# Side-chain replacements in a minibinder against a MarR-type protein

The target was an HTH marR-type domain-containing protein from Actinomycetes, possibly a single domain of it. Its site was mostly helical, a nonpolar patch bordered by acidic side chains.

Target sequence: MDERERAVAEFQRAGRESSRLSVLFRHALAGRLGLTVTDMECLDFLMDTGSATAGQLAEQTNLTTGAITSMIRRLEHAGYISSERDPADRRRVVATINPAKIAEGVELYQSYGDEVAEVLNGYTTEQLVFLSQHYDRMSAAYTRQMQRLRTG

Starting minibinder, 91 residues: SKEELYEEFNRANKEALAVLKKIYYEAGILNDENIEELEKFLEELEKVLEKIEKREDVPEGDKERVRQIVKWWKELIELLKKALERKKAKQ

Modelled complex:
Amino acid sequence: MDERERAVAEFQRAGRESSRLSVLFRHALAGRLGLTVTDMECLDFLMDTGSATAGQLAEQTNLTTGAITSMIRRLEHAGYISSERDPADRRRVVATINPAKIAEGVELYQSYGDEVAEVLNGYTTEQLVFLSQHYDRMSAAYTRQMQRLRTG
Amino acid sequence: SKEELYEEFNRANKEALAVLKKIYYEAGILNDENIEELEKFLEELEKVLEKIEKREDVPEGDKERVRQIVKWWKELIELLKKALERKKAKQ
């Protein structure tokens, strides 16, 4: 195996391990917050939008209508969101994020953020630019492959 | 118009959420600069709320929702300041 083949193999090995641990970390973090990973995906989406309809949340999480209704009730009871019916369309429920409740986990997130910052501090600016371009290219590839699986 | 005020409020709220997201996810460190940025957006939200409160064509339900969001941001900023104080004390 030549030098390039060894580098590709090692890159792929490291990538698989990093991806596996990232999934495990998300589950552990969700567990510490009393949330599921799907709950965290919903809240992360609401952090981008401020509010969303139940339909938008269902699309984002790939959950059934019943599962979305149950999730909204649970998150509202726990204080993470508030919900209200759209007066113009009673089938439309709108969820709004509560940023103050989100902040209760901030110190847990800051420990992770501090460790990531230390890792990134070991890179040059040029290396960070390269790594960012790599992630962009892989994200585009994943997007195309996910689309192929939906249509194919 | 009330629609313009709603848009101003929603824009400022999204900007504040973006700062909060940096604190949580993007290796953005909880620090004085990020808290100051949130305080600037809170001031903007409060100014828009004041204008909304004065409008007769804004339903009371909408005024309550806007008041609640502003209240939530005030609570958040206090929590972040306390968290930052604890972080500094450990250093």

All structures and outcomes were computed rather than measured, with each change judged from the predicted interface.

At the start, binder helix 1 ran from target Met47 and Ile97 toward Val106 and Tyr109. Binder helix 3 covered target Pro99, Ala100 and Ala103 and reached Glu107. Each variant was made from, and compared with, the best design so far, called the working design.

## Variant 1: I23M and I29T

Once I23M and I29T were made, the predicted interaction stayed about level, and neither was kept. Binder position 23, in helix 1, retained its backbone hydrogen bond to target Gln110, and Thr29 in the following loop added a hydrogen bond to that residue. Binder Lys21 gained packing on target Asp48, but other helix 1 contacts with target Met47 and Thr49 were lost, possibly cancelling the gains.

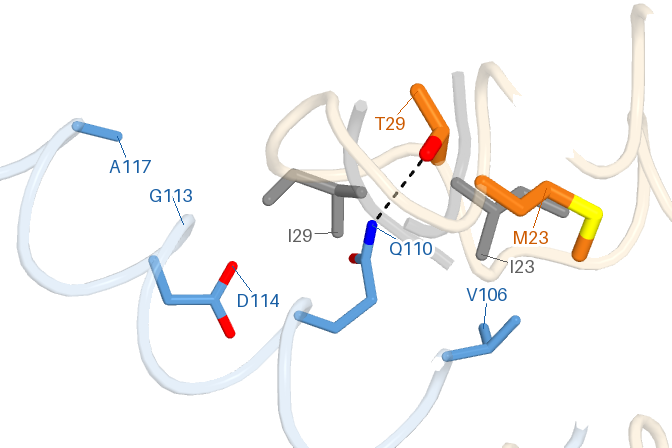
I23M and I29T near target Val106, Gln110 and Asp114, with old side chains gray, new ones orange and target residues blue. In every panel, a dashed line is a polar contact in that particular model; the discussion ignores those that don't recur across predictions.

## Variant 2: L17I and L20D

Binding was modelled for L17I with L20D, and the result was a large loss. In helix 1, Leu17 had rested against target Met47 and Ile97, and Leu20 against target Met47, Pro99 and Ile102. The variant could not be placed reliably. Burying aspartate's charge among nonpolar groups would be costly, though its effect could not be separated from that of L17I.

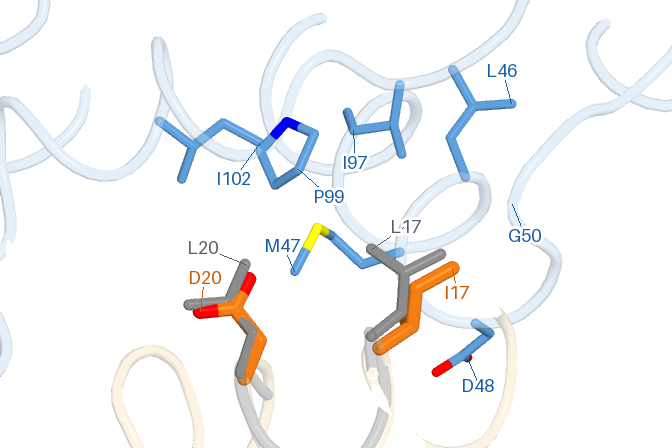
L17I and L20D with target Met47, Ile97, Pro99 and Ile102.

## Variant 3: L17F and Y25L

The pair L17F and Y25L fell far short of the working design in predicted binding. Binder Phe17 kept leucine's partners and also reached target Gly50 and Pro99, while binder Leu25, further along helix 1, still met target Tyr109. Binder Ala27 lost target Val116. The contacts did not explain so large a drop.

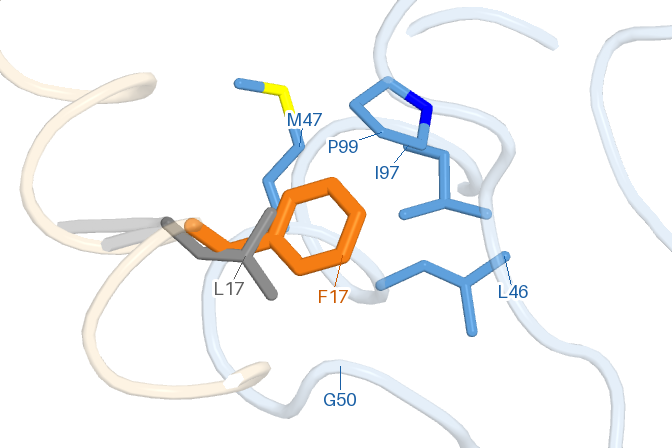
L17F with target Met47, Gly50, Ile97 and Pro99.

## Variant 4: I69Y and W72S

With I69Y and W72S in place, the modelled interaction was roughly preserved, and the working design stood. In helix 3, Trp72 had covered target Ile97, Asn98 and Pro99, whereas serine hardly reached the surface. Binder Tyr69 lay against target Thr96 and Pro99, where isoleucine had only grazed Thr96. One aromatic ring may have compensated for the removal of another.

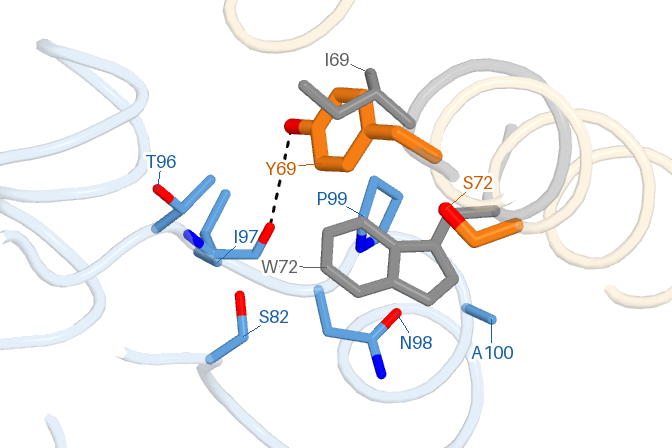
W72S and I69Y with target Thr96, Ile97, Asn98 and Pro99.

## Variant 5: K14Y and K21F

For K14Y with K21F, the computed result was a large loss of binding, with no dependable placement on the target. In helix 1, Lys14 had touched target Thr49, and Lys21 had formed salt bridges with target Asp44 and Asp48 while leaning on Met47. Phenylalanine cannot pair with those acids, a plausible cause, although K14Y may have contributed.

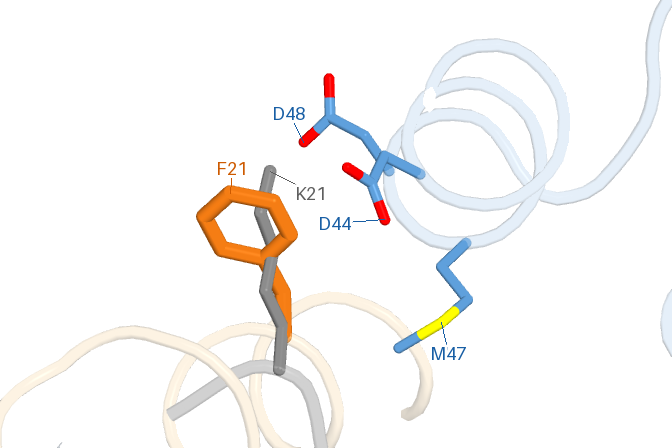
K21F with target Asp44, Met47 and Asp48.

## Variant 6: A27S and L76F

The set A27S and L76F was predicted to underperform the working design. Binder Ala27, in the loop, had contacted target Val116, but serine only brushed target Gly113. In helix 3, Phe76 met target Pro99, Ala100 and Ala103, just as leucine had. Either the lost nonpolar contact or the added bulk could have been responsible.

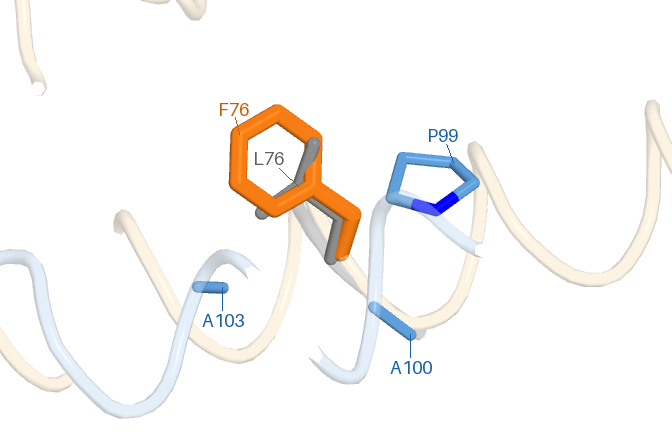
L76F with target Pro99, Ala100 and Ala103.

## Variant 7: I29G and E44R

After I29G and E44R, expected binding was about the same, and neither was carried forward. Binder loop position 29 skimmed target Gln110 before and after, and position 44 in helix 2 had no lasting target contact. Binder Ala27 lost target Val116, suggesting that this contact mattered little.

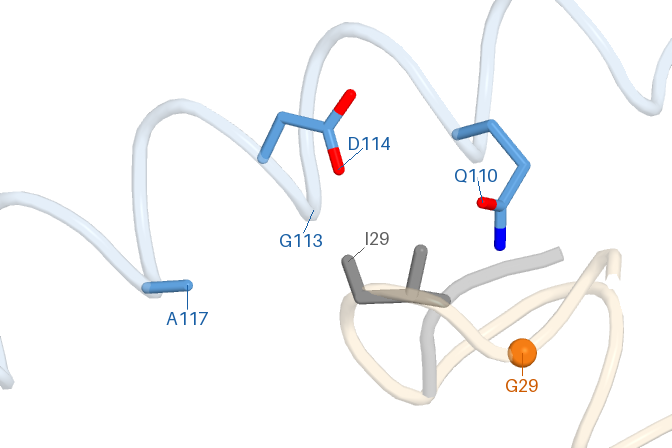
I29G with target Gln110, Gly113 and Asp114.

## Variant 8: K14S and E75I

Modelling K14S with E75I gave a loss of binding relative to the working design. Binder Ser14 scarcely reached target Asp48 and Thr49, giving up lysine's packing on the latter. In helix 3, Ile75 settled onto target Ala100, which glutamate had only grazed. Length at position 14 may have mattered more than that new contact, though removing Glu75 could also have hurt.

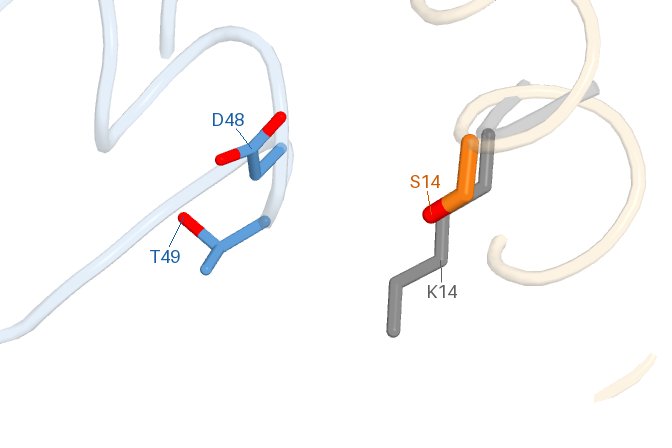
K14S with target Asp48 and Thr49.

## Variant 9: I23V and A83H

Together, I23V and A83H roughly matched the working design in predicted binding and were not adopted. Binder Val23 kept the backbone hydrogen bond to target Gln110. In helix 3, His83 extended alanine's contact with target Glu107 to Val106 and Gln110, while binder Leu30 lost its packing on Gln110. This edge seemed to have room for a larger residue.

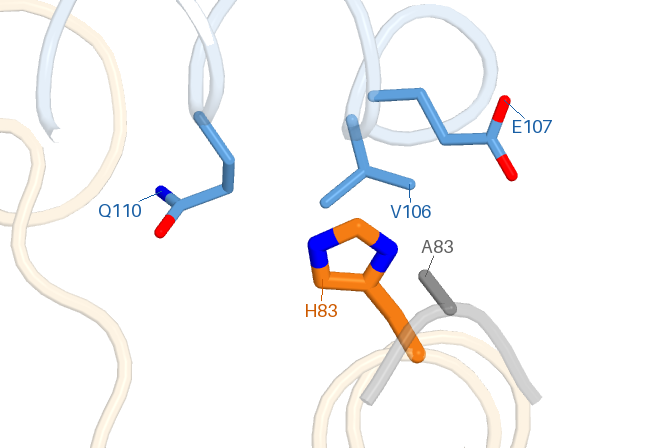
A83H with target Val106, Glu107 and Gln110.

## Variant 10: L17M and I23L

Once L17M and I23L were introduced, the predicted interaction was severely undermined. Binder Met17 kept target Met47 and Ile97 and added Pro99. Binder Leu23 lacked the backbone hydrogen bond to target Gln110, and binder Lys14 came off target Thr49. Methionine and valine at position 23 had both preserved that bond, so its loss was a possible cause, as was the altered shape at 17.

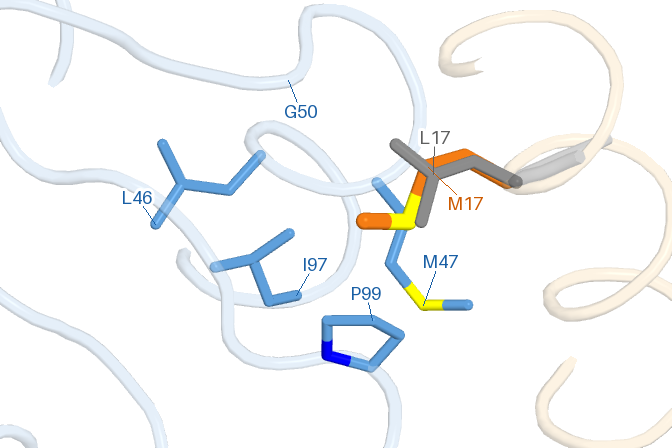
L17M with target Met47, Ile97 and Pro99.

## Variant 11: K21L and Y24R

Binding was computed for K21L with Y24R and showed a large loss. No reliable bound arrangement emerged. Tyr24 in binder helix 1 had lain against target Ile102, Ala103, Val106 and Tyr109, hydrogen bonding to the backbone of the first two. Arginine probably suited that nonpolar patch poorly, and leucine at 21 could not replace lysine's salt bridges.

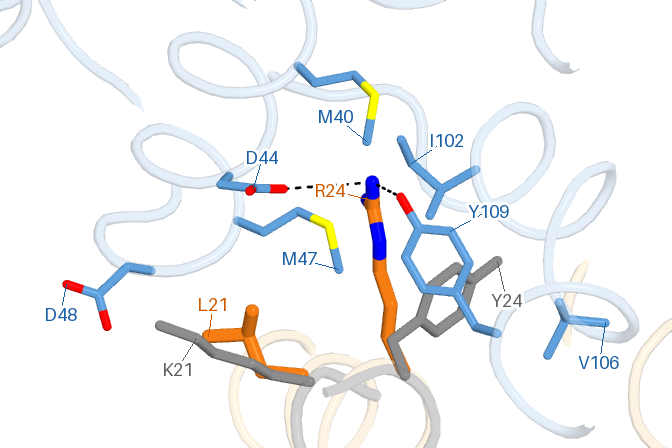
Y24R and K21L with target Asp44, Asp48, Ile102, Val106 and Tyr109.

## Variant 12: K14R and Y24L

The pair K14R and Y24L far outperformed the working design in predicted binding, and both were carried forward. Binder Arg14 touched target Thr49, as lysine had. Binder Leu24 stayed against target Val106 and Tyr109 but gave up tyrosine's hydrogen bonds, and binder Tyr25 and Ala27 lost their packing.

The contacts alone did not explain the gain. Leucine may have fitted the patch without having to bury a hydroxyl, or arginine may have suited the acidic surroundings of target Thr49. Neither replacement was tested alone.

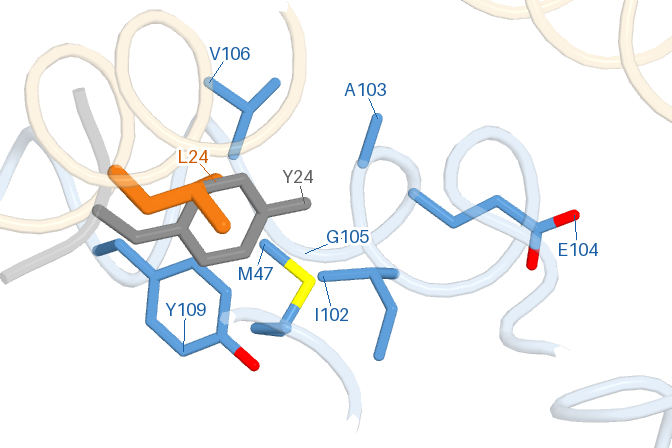
Y24L with target Ile102, Ala103, Val106 and Tyr109.

## Variant 13: L17M and R86N

With L17M and R86N added to the new working design, the modelled interaction was greatly weakened. Binder Met17 again added target Pro99 to leucine's contacts. In helix 3, the salt bridge from Arg86 to target Glu107 became a hydrogen bond from neutral asparagine. The lost charge pairing may have hurt, but L17M had now accompanied a large drop with two different partners.

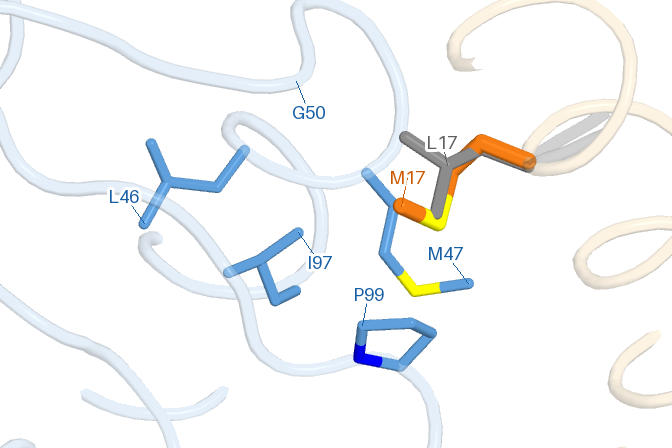
L17M beside target Leu46, Met47, Ile97 and Pro99.

## Variant 14: L24A and R86N

For L24A with R86N, the prediction was a loss of binding. Binder Ala24 gave up leucine's packing on target Val106 and Tyr109, and binder Asn86 hardly met target Glu107. New contacts from binder Leu20, Tyr25 and Gly28 did not make up the difference. Alanine was probably too short for this patch, though R86N may have shared the cost. The milder drop here also cast suspicion on L17M in the previous variant.

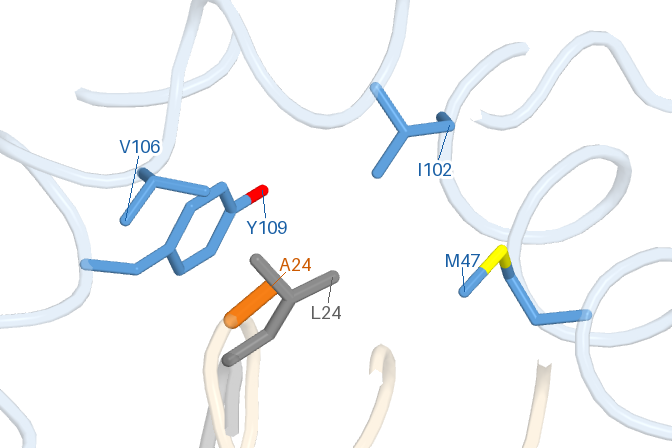
L24A with target Ile102, Val106 and Tyr109.

## Variant 15: L17I and E26D

The set L17I and E26D stood far below the working design in computed binding. Binder Ile17 still met target Met47 and Ile97, but binder Arg14 lost target Thr49. At the end of helix 1, Asp26 lacked the backbone hydrogen bond that Glu26 had made to target Gln110. Isoleucine branches nearer the backbone than leucine and may have shifted the helix, although E26D could have contributed.

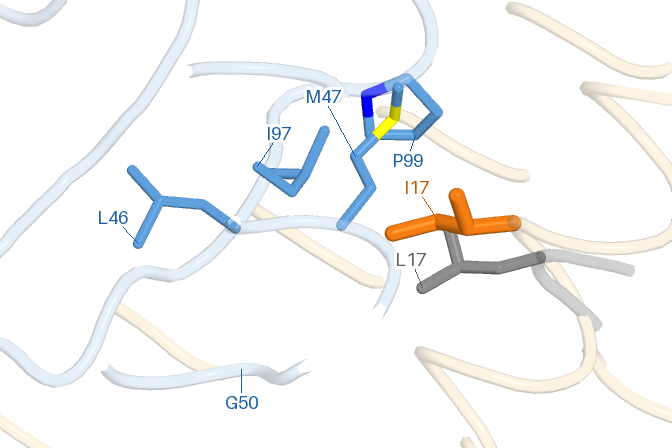
L17I with target Leu46, Met47 and Ile97.

## Variant 16: L76A and L79I

Once L76A and L79I were made, the predicted interaction was strengthened, and both entered the working design. In helix 3, Ala76 kept target Pro99 and Ala100 but released Ala103. Binder Ile79 sat against target Ala100, Ala103 and Glu104, where leucine had made only glancing contact. Binder Leu20 and Leu80 gained packing on target Ile102 and Ala103, respectively. Less bulk at 76 may have let the helix settle closer, consistent with the earlier loss involving L76F, but the gain belonged to the pair.

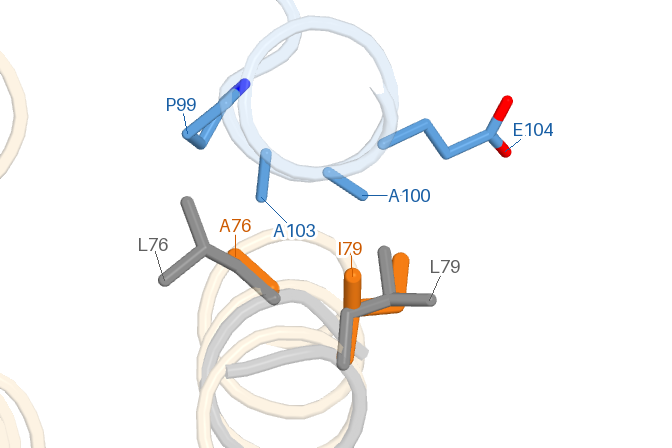
L76A and L79I with target Pro99, Ala100, Ala103 and Glu104.

## Variant 17: E8A and D62I

Binding was modelled for E8A with D62I, and the result was near parity, so neither was kept. Binder positions 8 in helix 1 and 62 in helix 3 made no persistent target contact before or after, which probably explained why removing their charges mattered little.

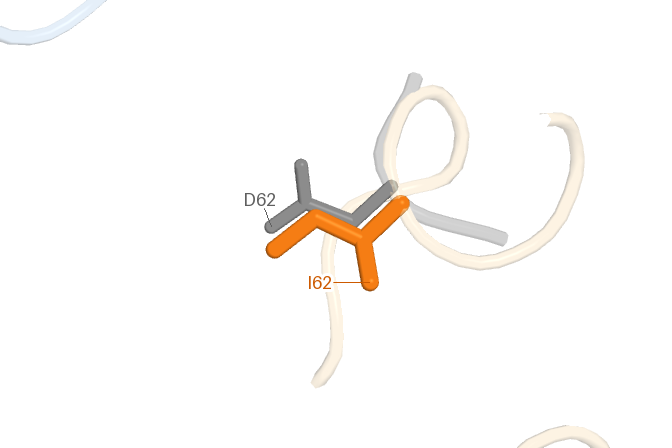
D62I, with no target residue near enough to draw.

## Variant 18: N31M and P59L

The pair N31M and P59L about equalled the working design in predicted binding and was set aside. Both positions lay in binder loops without stable contact with the target, and the new nonpolar side chains found no partner there either.

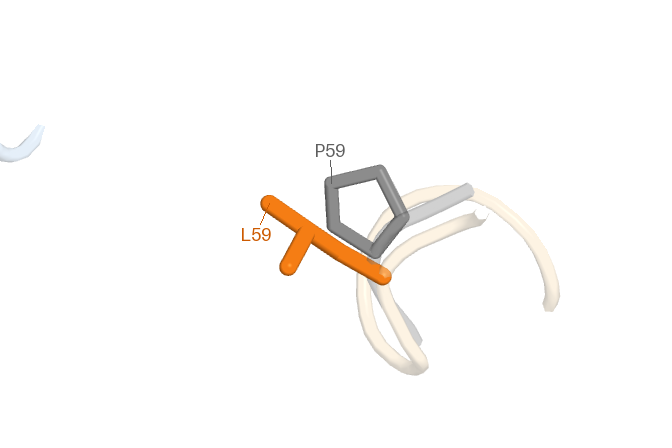
P59L, with no target residue within drawing range.

## The resulting design

The best design overall was variant 16, carrying K14R, Y24L, L76A and L79I. Its predicted binding was far better than that of the starting design, and its interface was modelled with confidence.

Final sequence: SKEELYEEFNRANREALAVLKKILYEAGILNDENIEELEKFLEELEKVLEKIEKREDVPEGDKERVRQIVKWWKEAIEILKKALERKKAKQ

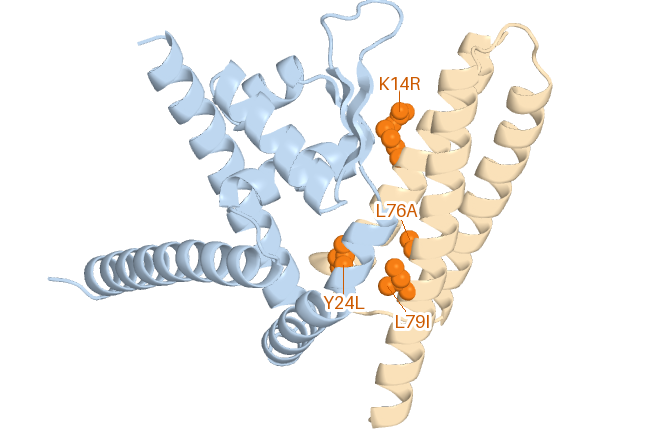
The whole final complex, with the target pale blue, the binder pale orange and side chains that differ from the start as orange spheres.

## What the predictions favored for this target

On binder helix 1, the predictions favored leucines at 17, 20 and 24 over the nonpolar surface of target Met47, Ile97, Pro99, Ile102, Val106 and Tyr109. Binder Leu17 appeared especially sensitive, since every variant with isoleucine, phenylalanine or methionine there fared far worse, though each carried a second replacement. Long, positive side chains were favored alongside, with Lys21 pairing with target Asp44 and Asp48 and Arg14 resting on target Thr49. Binder position 23 accepted isoleucine, methionine or valine, all of which kept the backbone hydrogen bond to target Gln110.

On helix 3, the favored combination was a small Ala76 against target Pro99 and Ala100, with nonpolar Ile79 and Leu80 around target Ala103. Binder Trp72 and Trp73 covered target Pro99, although serine at 72 was tolerated together with tyrosine at 69. At the margins, binder Arg65 and Arg86 paired with target Glu84 and Glu107, respectively.

With the caution that all replacements came in pairs, the predictions argued against reshaping binder Leu17, placing charge at 20 or 24, removing it at 21 or 86, using very short side chains at 14 or 24, and adding bulk at 76. Replacements away from the interface brought no predicted gain, and extra contacts alone were a poor guide to improvement.